Biochemist: The target is an HPr family phosphocarrier protein.

Target sequence: MIEKMVTVGLVAGLHARPSAALVREASKFDSELTLELYGFEVNGKSILGIMTLAAVEGAEIKLICEGTDEQAMMDHLVDQFERNFYLEEA

Starting binder: MDLEELLEIAKEKGLSVEELAEVIKKNLTVSEAIEILEEIDSKMSEDELFEIAEKIEEKFEPYFPGSPSYKEMREQNIRIMAAAILAYLAAQ

This is the structural model for those sequences.
């Protein structure tokens, strides 16, 4: 199990589109993913679950990865957050 | 109350998103509403979620972490999200 903090860079926050992108990228790996914000934990492979965090721009989310490929999943998701899921936003 | 019961209510009564959110508030805890959302997530495609994204975002109130109302606003946004998706599914 490994943990790392990431920051939401998207102006509109972690709304439906980036939540779906996050799940799509996380689902490439077998490990479990949990997101934690302000003491709320959600399944990182659930689009609607992620949306319940209501994470806004600048929110610092803890990623918790646990499984055989946990390090690979963490590295990939950190990159995704750093690049705003490769989504264009104004 | 469970997903099938809520969906039946939405279909039979033609409720607005706001009316459905009130039904959810009266009959479910926030934790139960989240369980409904996760059940829907397992049954709804990514493309279907994009189709309702505008409706969900239109109903959400902007808020900031650390404000006194964050918990209340998050809870209400969860109800609105559930209601918006149920209304969408009922229209299918």
């Amino acid at each position: 199990m490994i943990e790392k903090m990431v920051t939401v860079g998207l102006v509109a926050g972690l709304h439906a589109r980036p939540s779906a992108a996050l799940v799509r990228e996380a689902s490439k790996f077998d490990s479990e993913l949990t997101l934690e914000l302000y003491g709320f934990e959600v399944n990182g492979k659930s689009i609607l679950g992620i949306m319940t965090l209501a994470a806004v721009e600048g929110a610092e989310i803890k990623l918790i990865c646990e499984g055989t490929d946990e390090q690979a999943m963490m590295d990939h998701l950190v990159d995704q957050f750093e690049r705003n899921f490769y989504l264009e936003e104004a | 109350m469970d997903l099938e019961e809520l969906l039946e209510i939405a279909k039979e009564k033609g409720l607005s998103v706001e009316e459905l959110a009130e039904v959810i508030k009266k009959n479910l805890t926030v934790s139960e509403a989240i369980e409904i959302l996760e059940e829907i997530d397992s049954k709804m495609s990514e493309d279907e979620l994009f189709e309702i994204a505008e409706k969900i975002e239109e109903k959400f109130e902007p808020y900031f972490p650390g404000s006194p109302s964050y918990k209340e606003m998050r809870e209400q946004n969860i109800r609105i999200m559930a209601a918006a998706i149920l209304a969408y599914l009922a229209a299918q």

Structural biologist: All structures and binding effects here are computed predictions, not measurements.

Biochemist: The first trial substitutes D41F and R74I in the binder. Asp41, in helix 3, hydrogen-bonds to target Ser46 and the Ile47 and Leu48 backbone; Arg74, in helix 5, touches target Phe40 and Thr52. Would these likely compromise the binder's hold?

Structural biologist: Yes, the predicted hold weakens. Phe41 meets target Ser46, Leu48 and Gly49, Ile74 meets target Phe40 and Leu53, and the binder shifts. Both positions lose their hydrogen bonds, so either could be responsible.

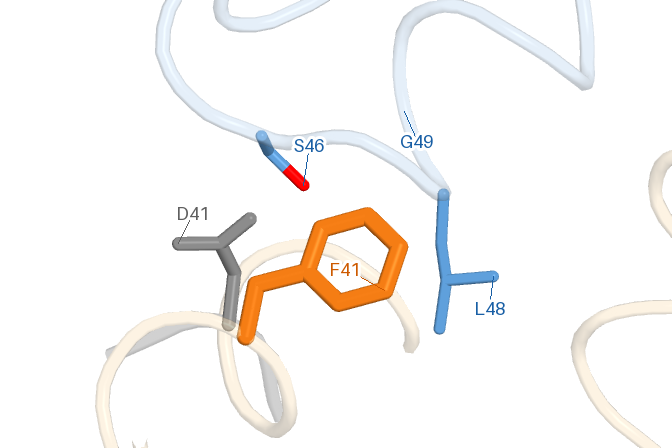
D41F near target Ser46, Leu48 and Gly49, with the old side chain gray, the new one orange and target residues blue. In every panel, a dashed line is a polar contact in that particular model; the text follows the consensus of the predictions, so the two can differ.

Biochemist: Binder Gly66, in a loop, has no steady target contact. Should I expect G66K to leave binding intact, or change it?

Structural biologist: Expect a change for the better, making this the parent sequence. Lys66 makes no lasting contact either. Binder Met73 gains target Ala54, so the benefit may be indirect.

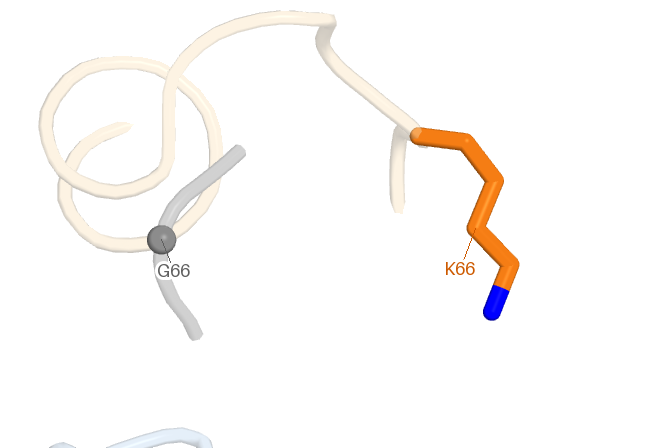
G66K, with no target residue near enough to draw.

Biochemist: I56N in helix 4 and Y63S in the loop replace binder residues that currently lack stable target contacts. Do they weaken binding?

Structural biologist: No, they strengthen predicted binding, and both join the parent sequence. Neither new residue engages the target, but the binder shifts, bringing its Val30 and Ile34 against target Phe40. That repositioning may help; neither substitution can be credited alone.

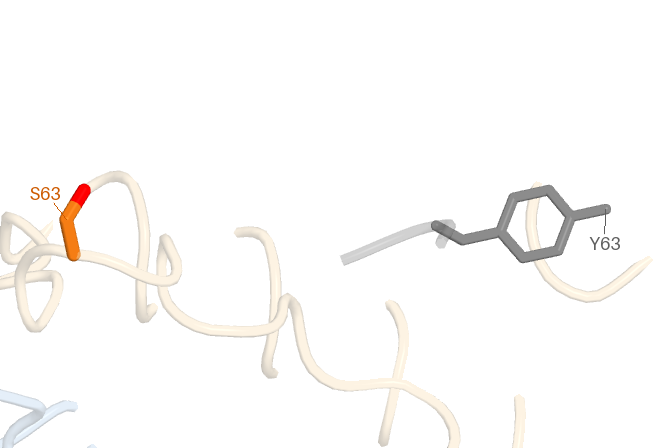
Y63S, with no target residue near enough to draw.

Biochemist: Binder Asp41 still bonds to target Ser46 and the Ile47 and Leu48 backbone. Is it true that D41E would leave binding unaffected?

Structural biologist: No, predicted binding drops sharply. Glu41 keeps those bonds, but binder Leu49 and Phe50 lose target Ile47. Accommodating the extra methylene may loosen neighboring packing.

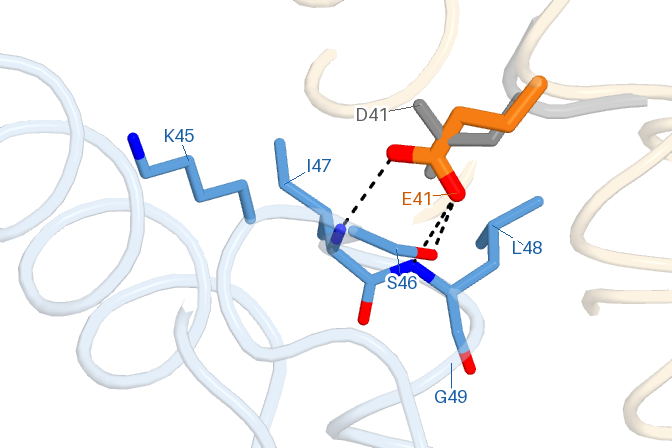
D41E beside target Ser46, Ile47 and Leu48.

Biochemist: Binder Ile34, in helix 3, rests against target Phe40, Val42 and Thr52; Glu46, in helix 4, touches target Val23 and bonds to the Ile47 backbone. Would I34R with E46D compromise the hold?

Structural biologist: Yes, severely, in the prediction. The binder moves, Arg34 disengages, and Asp46 only grazes its former partners. A charged arginine probably suits that largely nonpolar patch poorly, though this pair cannot separate the effects.

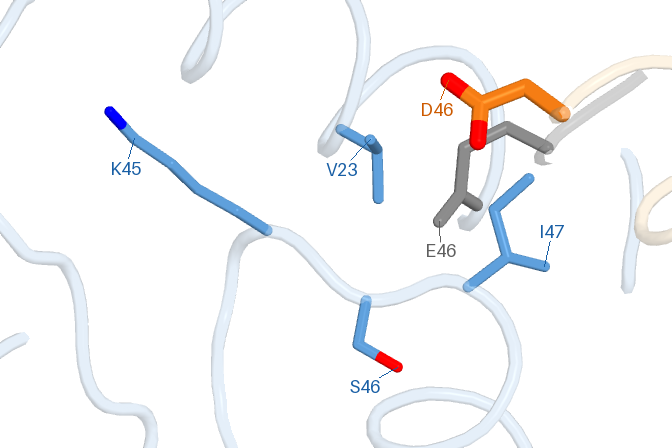
E46D near target Val23 and Ile47.

Biochemist: Binder Glu57, in helix 4, touches target His15 and bonds to the Ala16 backbone. Should I expect E57R to preserve binding or change it?

Structural biologist: Expect a change for the worse. Arg57 loses those contacts and sits near target Arg17, probably trading a useful hydrogen bond for charge repulsion.

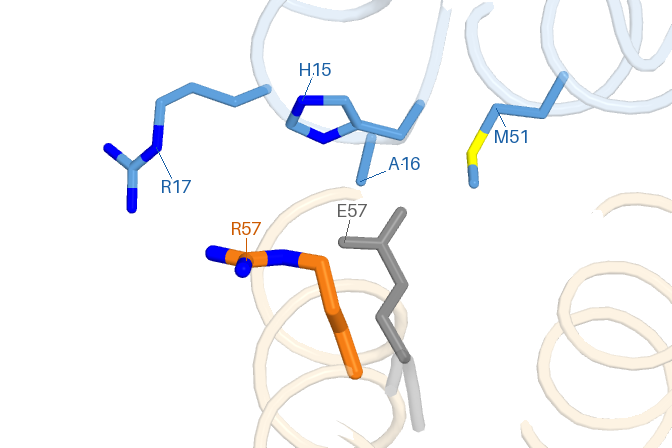
E57R near target His15, Ala16 and Arg17.

Biochemist: Binder Glu46 contacts target Val23 and Ile47, while Tyr70, in helix 5, contacts target Tyr38 and Ala54. Does E46K with Y70M weaken binding?

Structural biologist: Yes, modeled binding weakens. Lys46 keeps only target Val23, and Met70 only target Tyr38. Lysine cannot accept glutamate's backbone hydrogen bond, but losing the aromatic ring could also matter.

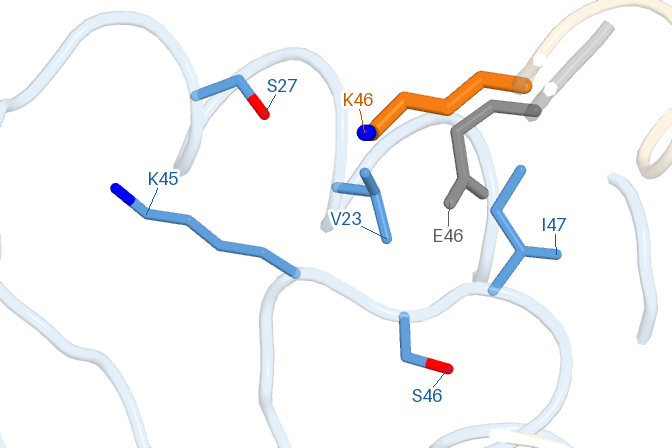
E46K near target Val23 and Ile47.

Biochemist: Binder Ile34 lies against target Phe40, Val42 and Thr52, and loop residue Pro68 against target Ala12. Would I34F with P68M leave binding unaffected?

Structural biologist: No, computed binding drops. Both replacements keep their partners, yet binder Asp41 loses its bonds to the target backbone. Added bulk may disturb the fit farther along the interface.

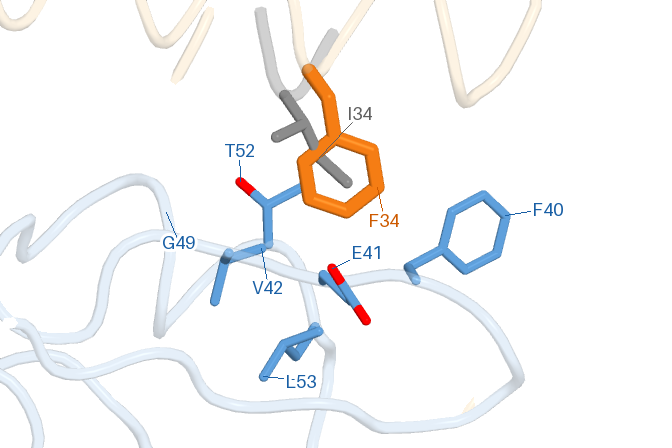
I34F beside target Phe40, Val42 and Thr52.

Biochemist: I34V shortens that same side chain, while S67D replaces a binder loop serine bonded to the target's Val11 backbone and the target's own Glu57. Would they compromise the hold?

Structural biologist: Yes, the predicted loss is large. Neither new residue keeps steady contact, and the binder shifts. Valine may be too short, and aspartate may be repelled by target Glu57.

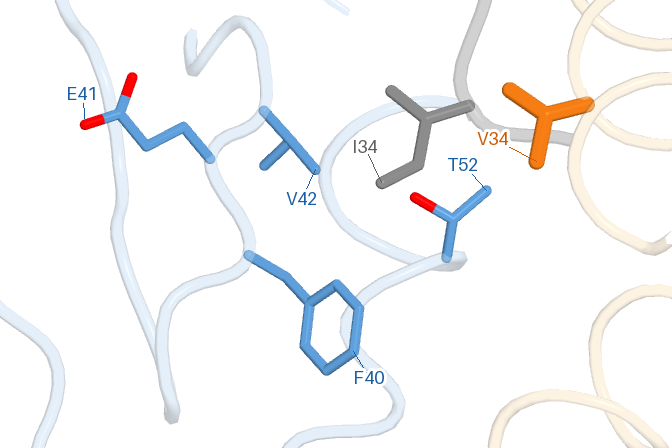
I34V near target Phe40, Val42 and Thr52.

Biochemist: With binder Glu46 touching target Val23 and Ile47, should I expect E46D alone to leave binding intact?

Structural biologist: Expect it to stay about the same; the parent sequence is kept. Asp46 loses the backbone bond but still touches target Ile47, which apparently suffices. This points to I34R, alone or in combination, behind the earlier pair's large loss.

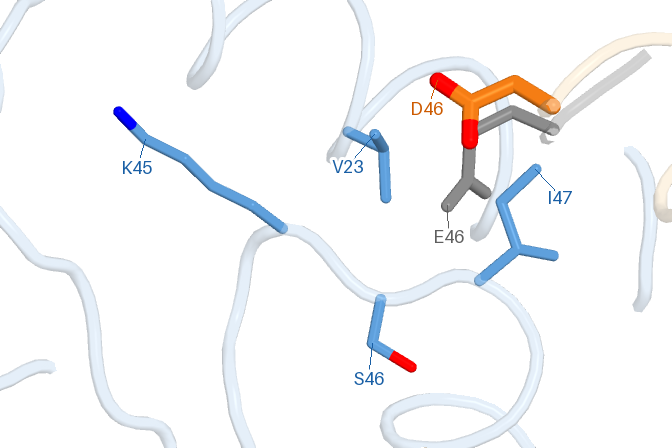
E46D beside target Val23, Ser46 and Ile47.

Biochemist: In binder helix 3, Glu38 bonds to the target's Asn43 backbone, and Asp41 to target Ser46, Ile47 and Leu48. Does E38T with D41S weaken binding?

Structural biologist: Yes, predicted binding falls greatly. Thr38 disengages, Ser41 merely touches target Leu48, and the binder moves. These shorter, neutral side chains probably cannot maintain the acids' hydrogen bonds.

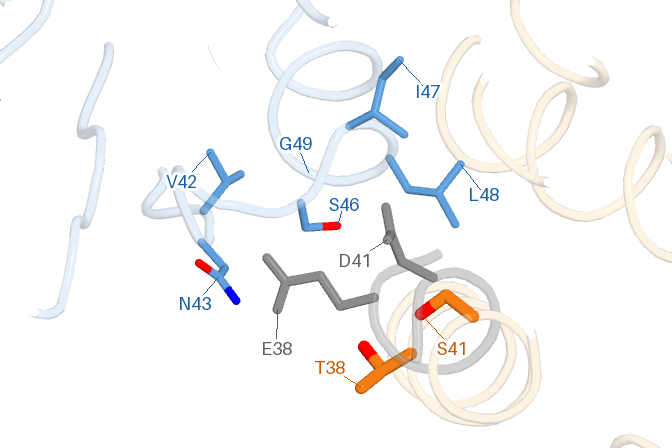
E38T and D41S near target Asn43, Ser46 and Leu48.

Biochemist: Binder Phe50, in helix 4, covers target Ala16, Arg17, Ala20 and Ile47; Ser67 bonds to target Val11 and Glu57. Is it true that F50I with S67K would leave binding unaffected?

Structural biologist: No, modeled binding declines. Ile50 retains only target Ala20, while Lys67 forms a salt bridge with target Glu57. The lost aromatic coverage plausibly outweighs that attraction.

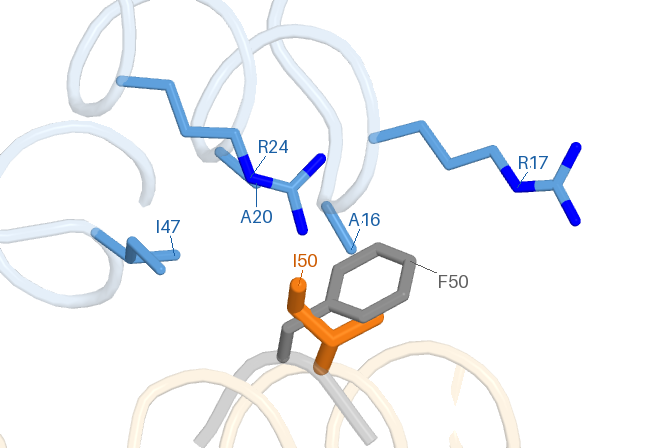
F50I near target Ala16, Arg17, Ala20 and Ile47.

Biochemist: Binder Leu28 occupies a loop without steady target contact. Would L28P compromise the hold?

Structural biologist: Yes, the predicted hold is far weaker. Pro28 has no stable partner either, and binder Ile34 and Met73 lose target Thr52 and Ala55, respectively. Contacts explain little here; proline's constrained backbone may distort the loop.

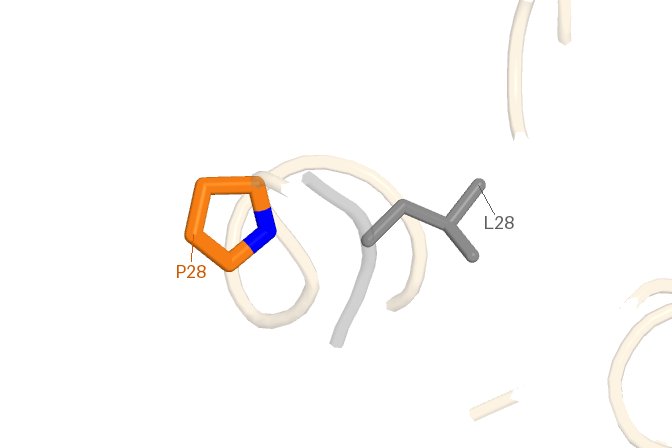
L28P, with no target residue near enough to draw.

Biochemist: Binder Asp41 bonds to target Ser46, Ile47 and Leu48, and loop residue Phe60 touches target Ala12. Should I expect D41E with F60L to change binding?

Structural biologist: Expect it to worsen. Glu41 loses the bond to target Leu48, Leu60 disengages, and binder Leu49 loses target Ile47. Glutamate's length may again disturb the fit, though F60L's share is unclear.

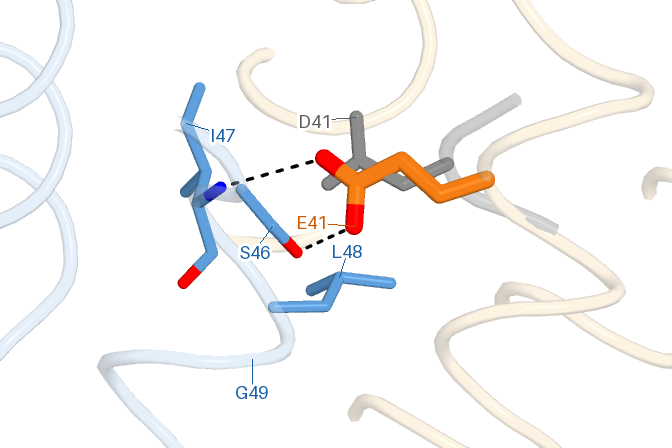
D41E near target Ser46, Ile47 and Leu48.

Biochemist: D41G removes that same aspartate side chain, and S67E replaces the binder serine bonded to target Val11 and Glu57. Do they weaken binding?

Structural biologist: Yes, by a large predicted margin. Gly41 loses contact, and Glu67 touches target Val11 but approaches the negative target Glu57. Missing hydrogen bonds and repulsion could both contribute.

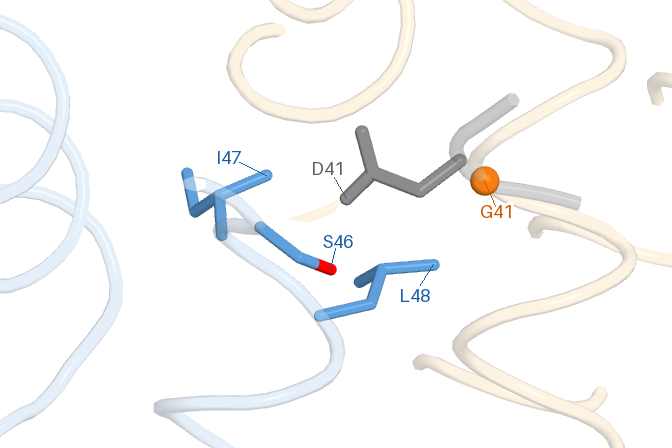
D41G near target Ser46, Ile47 and Leu48.

Biochemist: In binder helix 4, Ala53 touches target Met51, and Glu57 contacts target His15 and Ala16. Would A53L with E57R leave binding unaffected?

Structural biologist: No, predicted binding rises greatly, and both enter the parent sequence. Leu53 reaches target Ile47 and Met51. The binder repositions, its Val30 and Ile34 leave target Phe40, and Arg57 forms a salt bridge with target Glu89 while staying near target Arg17. Since E57R alone is unfavorable, leucine seems decisive, probably by filling nonpolar space, though the two may cooperate.

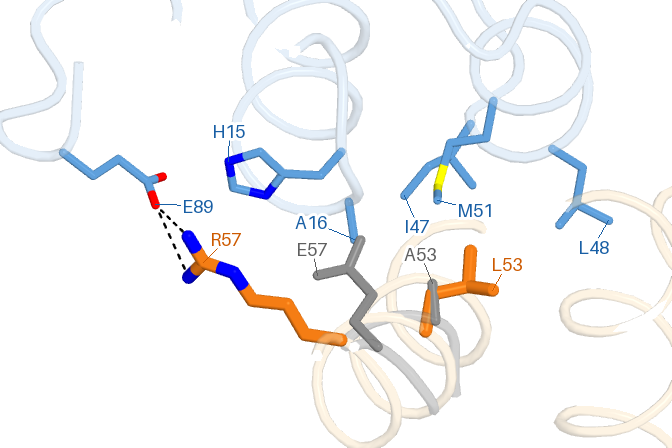
A53L and E57R near target Ile47, Met51 and Glu89.

Biochemist: Binder Asp41 now bonds to target Ser46 and touches target Leu48; Met73, in helix 5, touches target Ala54. Would D41E with M73R compromise the hold?

Structural biologist: Unlikely; the predicted hold stays about the same, and neither is kept. Glu41 retains only the bond to target Ser46, while Arg73 bonds to the target's Ala54 backbone. A loss and a gain may cancel.

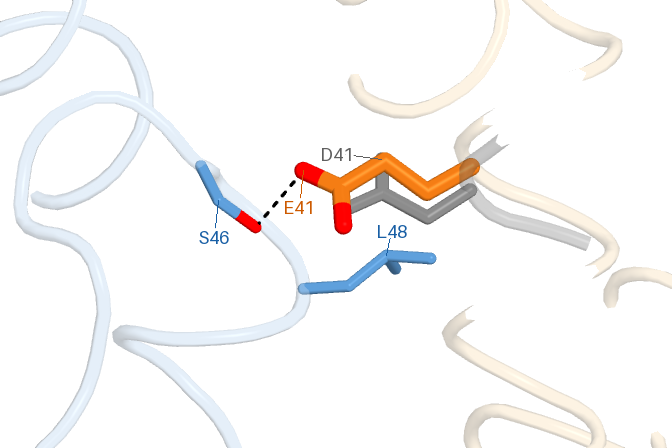
D41E beside target Ser46 and Leu48.

Biochemist: Starting from those same Asp41 contacts, should I expect D41E alone to leave binding intact, or change it?

Structural biologist: Expect a large change for the worse. Glu41 keeps both partners, but binder Glu46 loses target Ser46 and its bond to the Ile47 backbone. The longer acid apparently disrupts its neighbors, which suggests M73R compensates in the preceding trial.

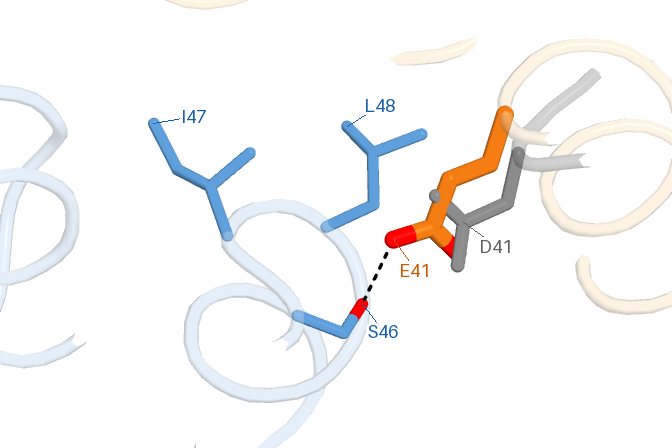
D41E beside target Ser46, Ile47 and Leu48.

Biochemist: Binder Phe50 still covers target Ala16, Arg17, Ala20 and Ile47. Does F50A weaken binding?

Structural biologist: Yes, computed binding falls steeply. Ala50 only brushes target Ala20 and Ile47, and the binder shifts. A methyl group probably cannot fill the space the ring leaves.

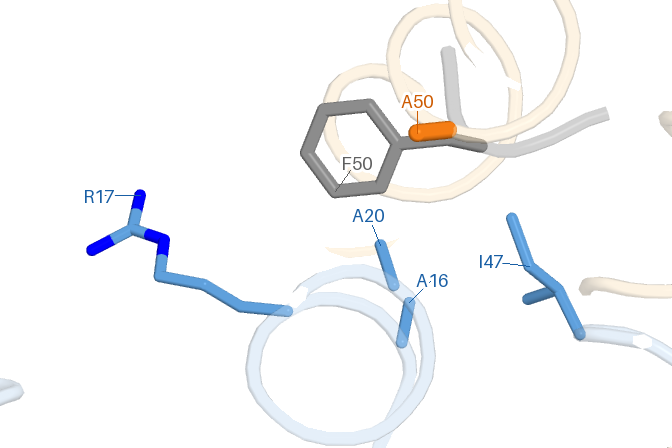
F50A near target Ala16, Arg17, Ala20 and Ile47.

Biochemist: Which design comes out best overall?

Structural biologist: The one carrying I56N, Y63S, G66K, A53L and E57R, predicted to bind far better than the start: MDLEELLEIAKEKGLSVEELAEVIKKNLTVSEAIEILEEIDSKMSEDELFEILEKNREKFEPSFPKSPSYKEMREQNIRIMAAAILAYLAAQ

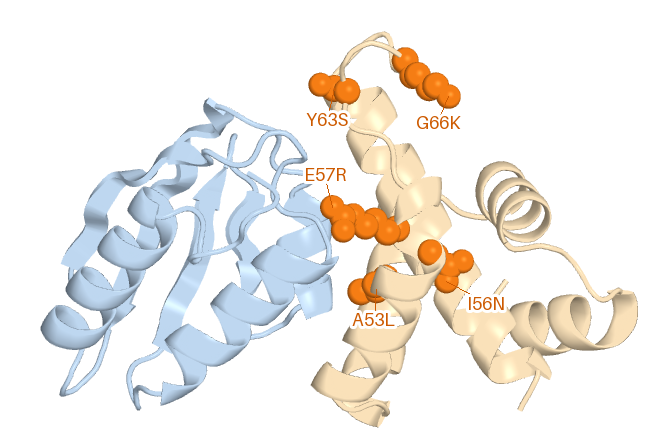
The final complex, with the target pale blue, the binder pale orange and substituted side chains as orange spheres.

Biochemist: What does this target want from a binder?

Structural biologist: The predictions favor nonpolar coverage of target Ile47, Leu48 and Met51. On the binder, that means an aromatic ring at 50, extending toward target Ala16 and Ala20, and leucine at 53, accompanied by Arg57 near target Glu89. They also favor aspartate at binder position 41, bonded to target Ser46, and an acid at 46, where aspartate is tolerated in an earlier parent sequence.

Binder Leu37, Leu49, Met81 and Ile85 surround target Leu48, and binder Glu54 pairs with target Arg17. Binder Tyr70 and Arg74 cover target Tyr38 and Phe40 and bond to nearby backbone. No trial isolates these contributions.

In the binder, the predictions argue against shrinking Phe50, lengthening Asp41 without compensation, putting proline at 28, or introducing Arg57 without Leu53. Positions away from the interface also deserve attention, since some predicted gains arise there.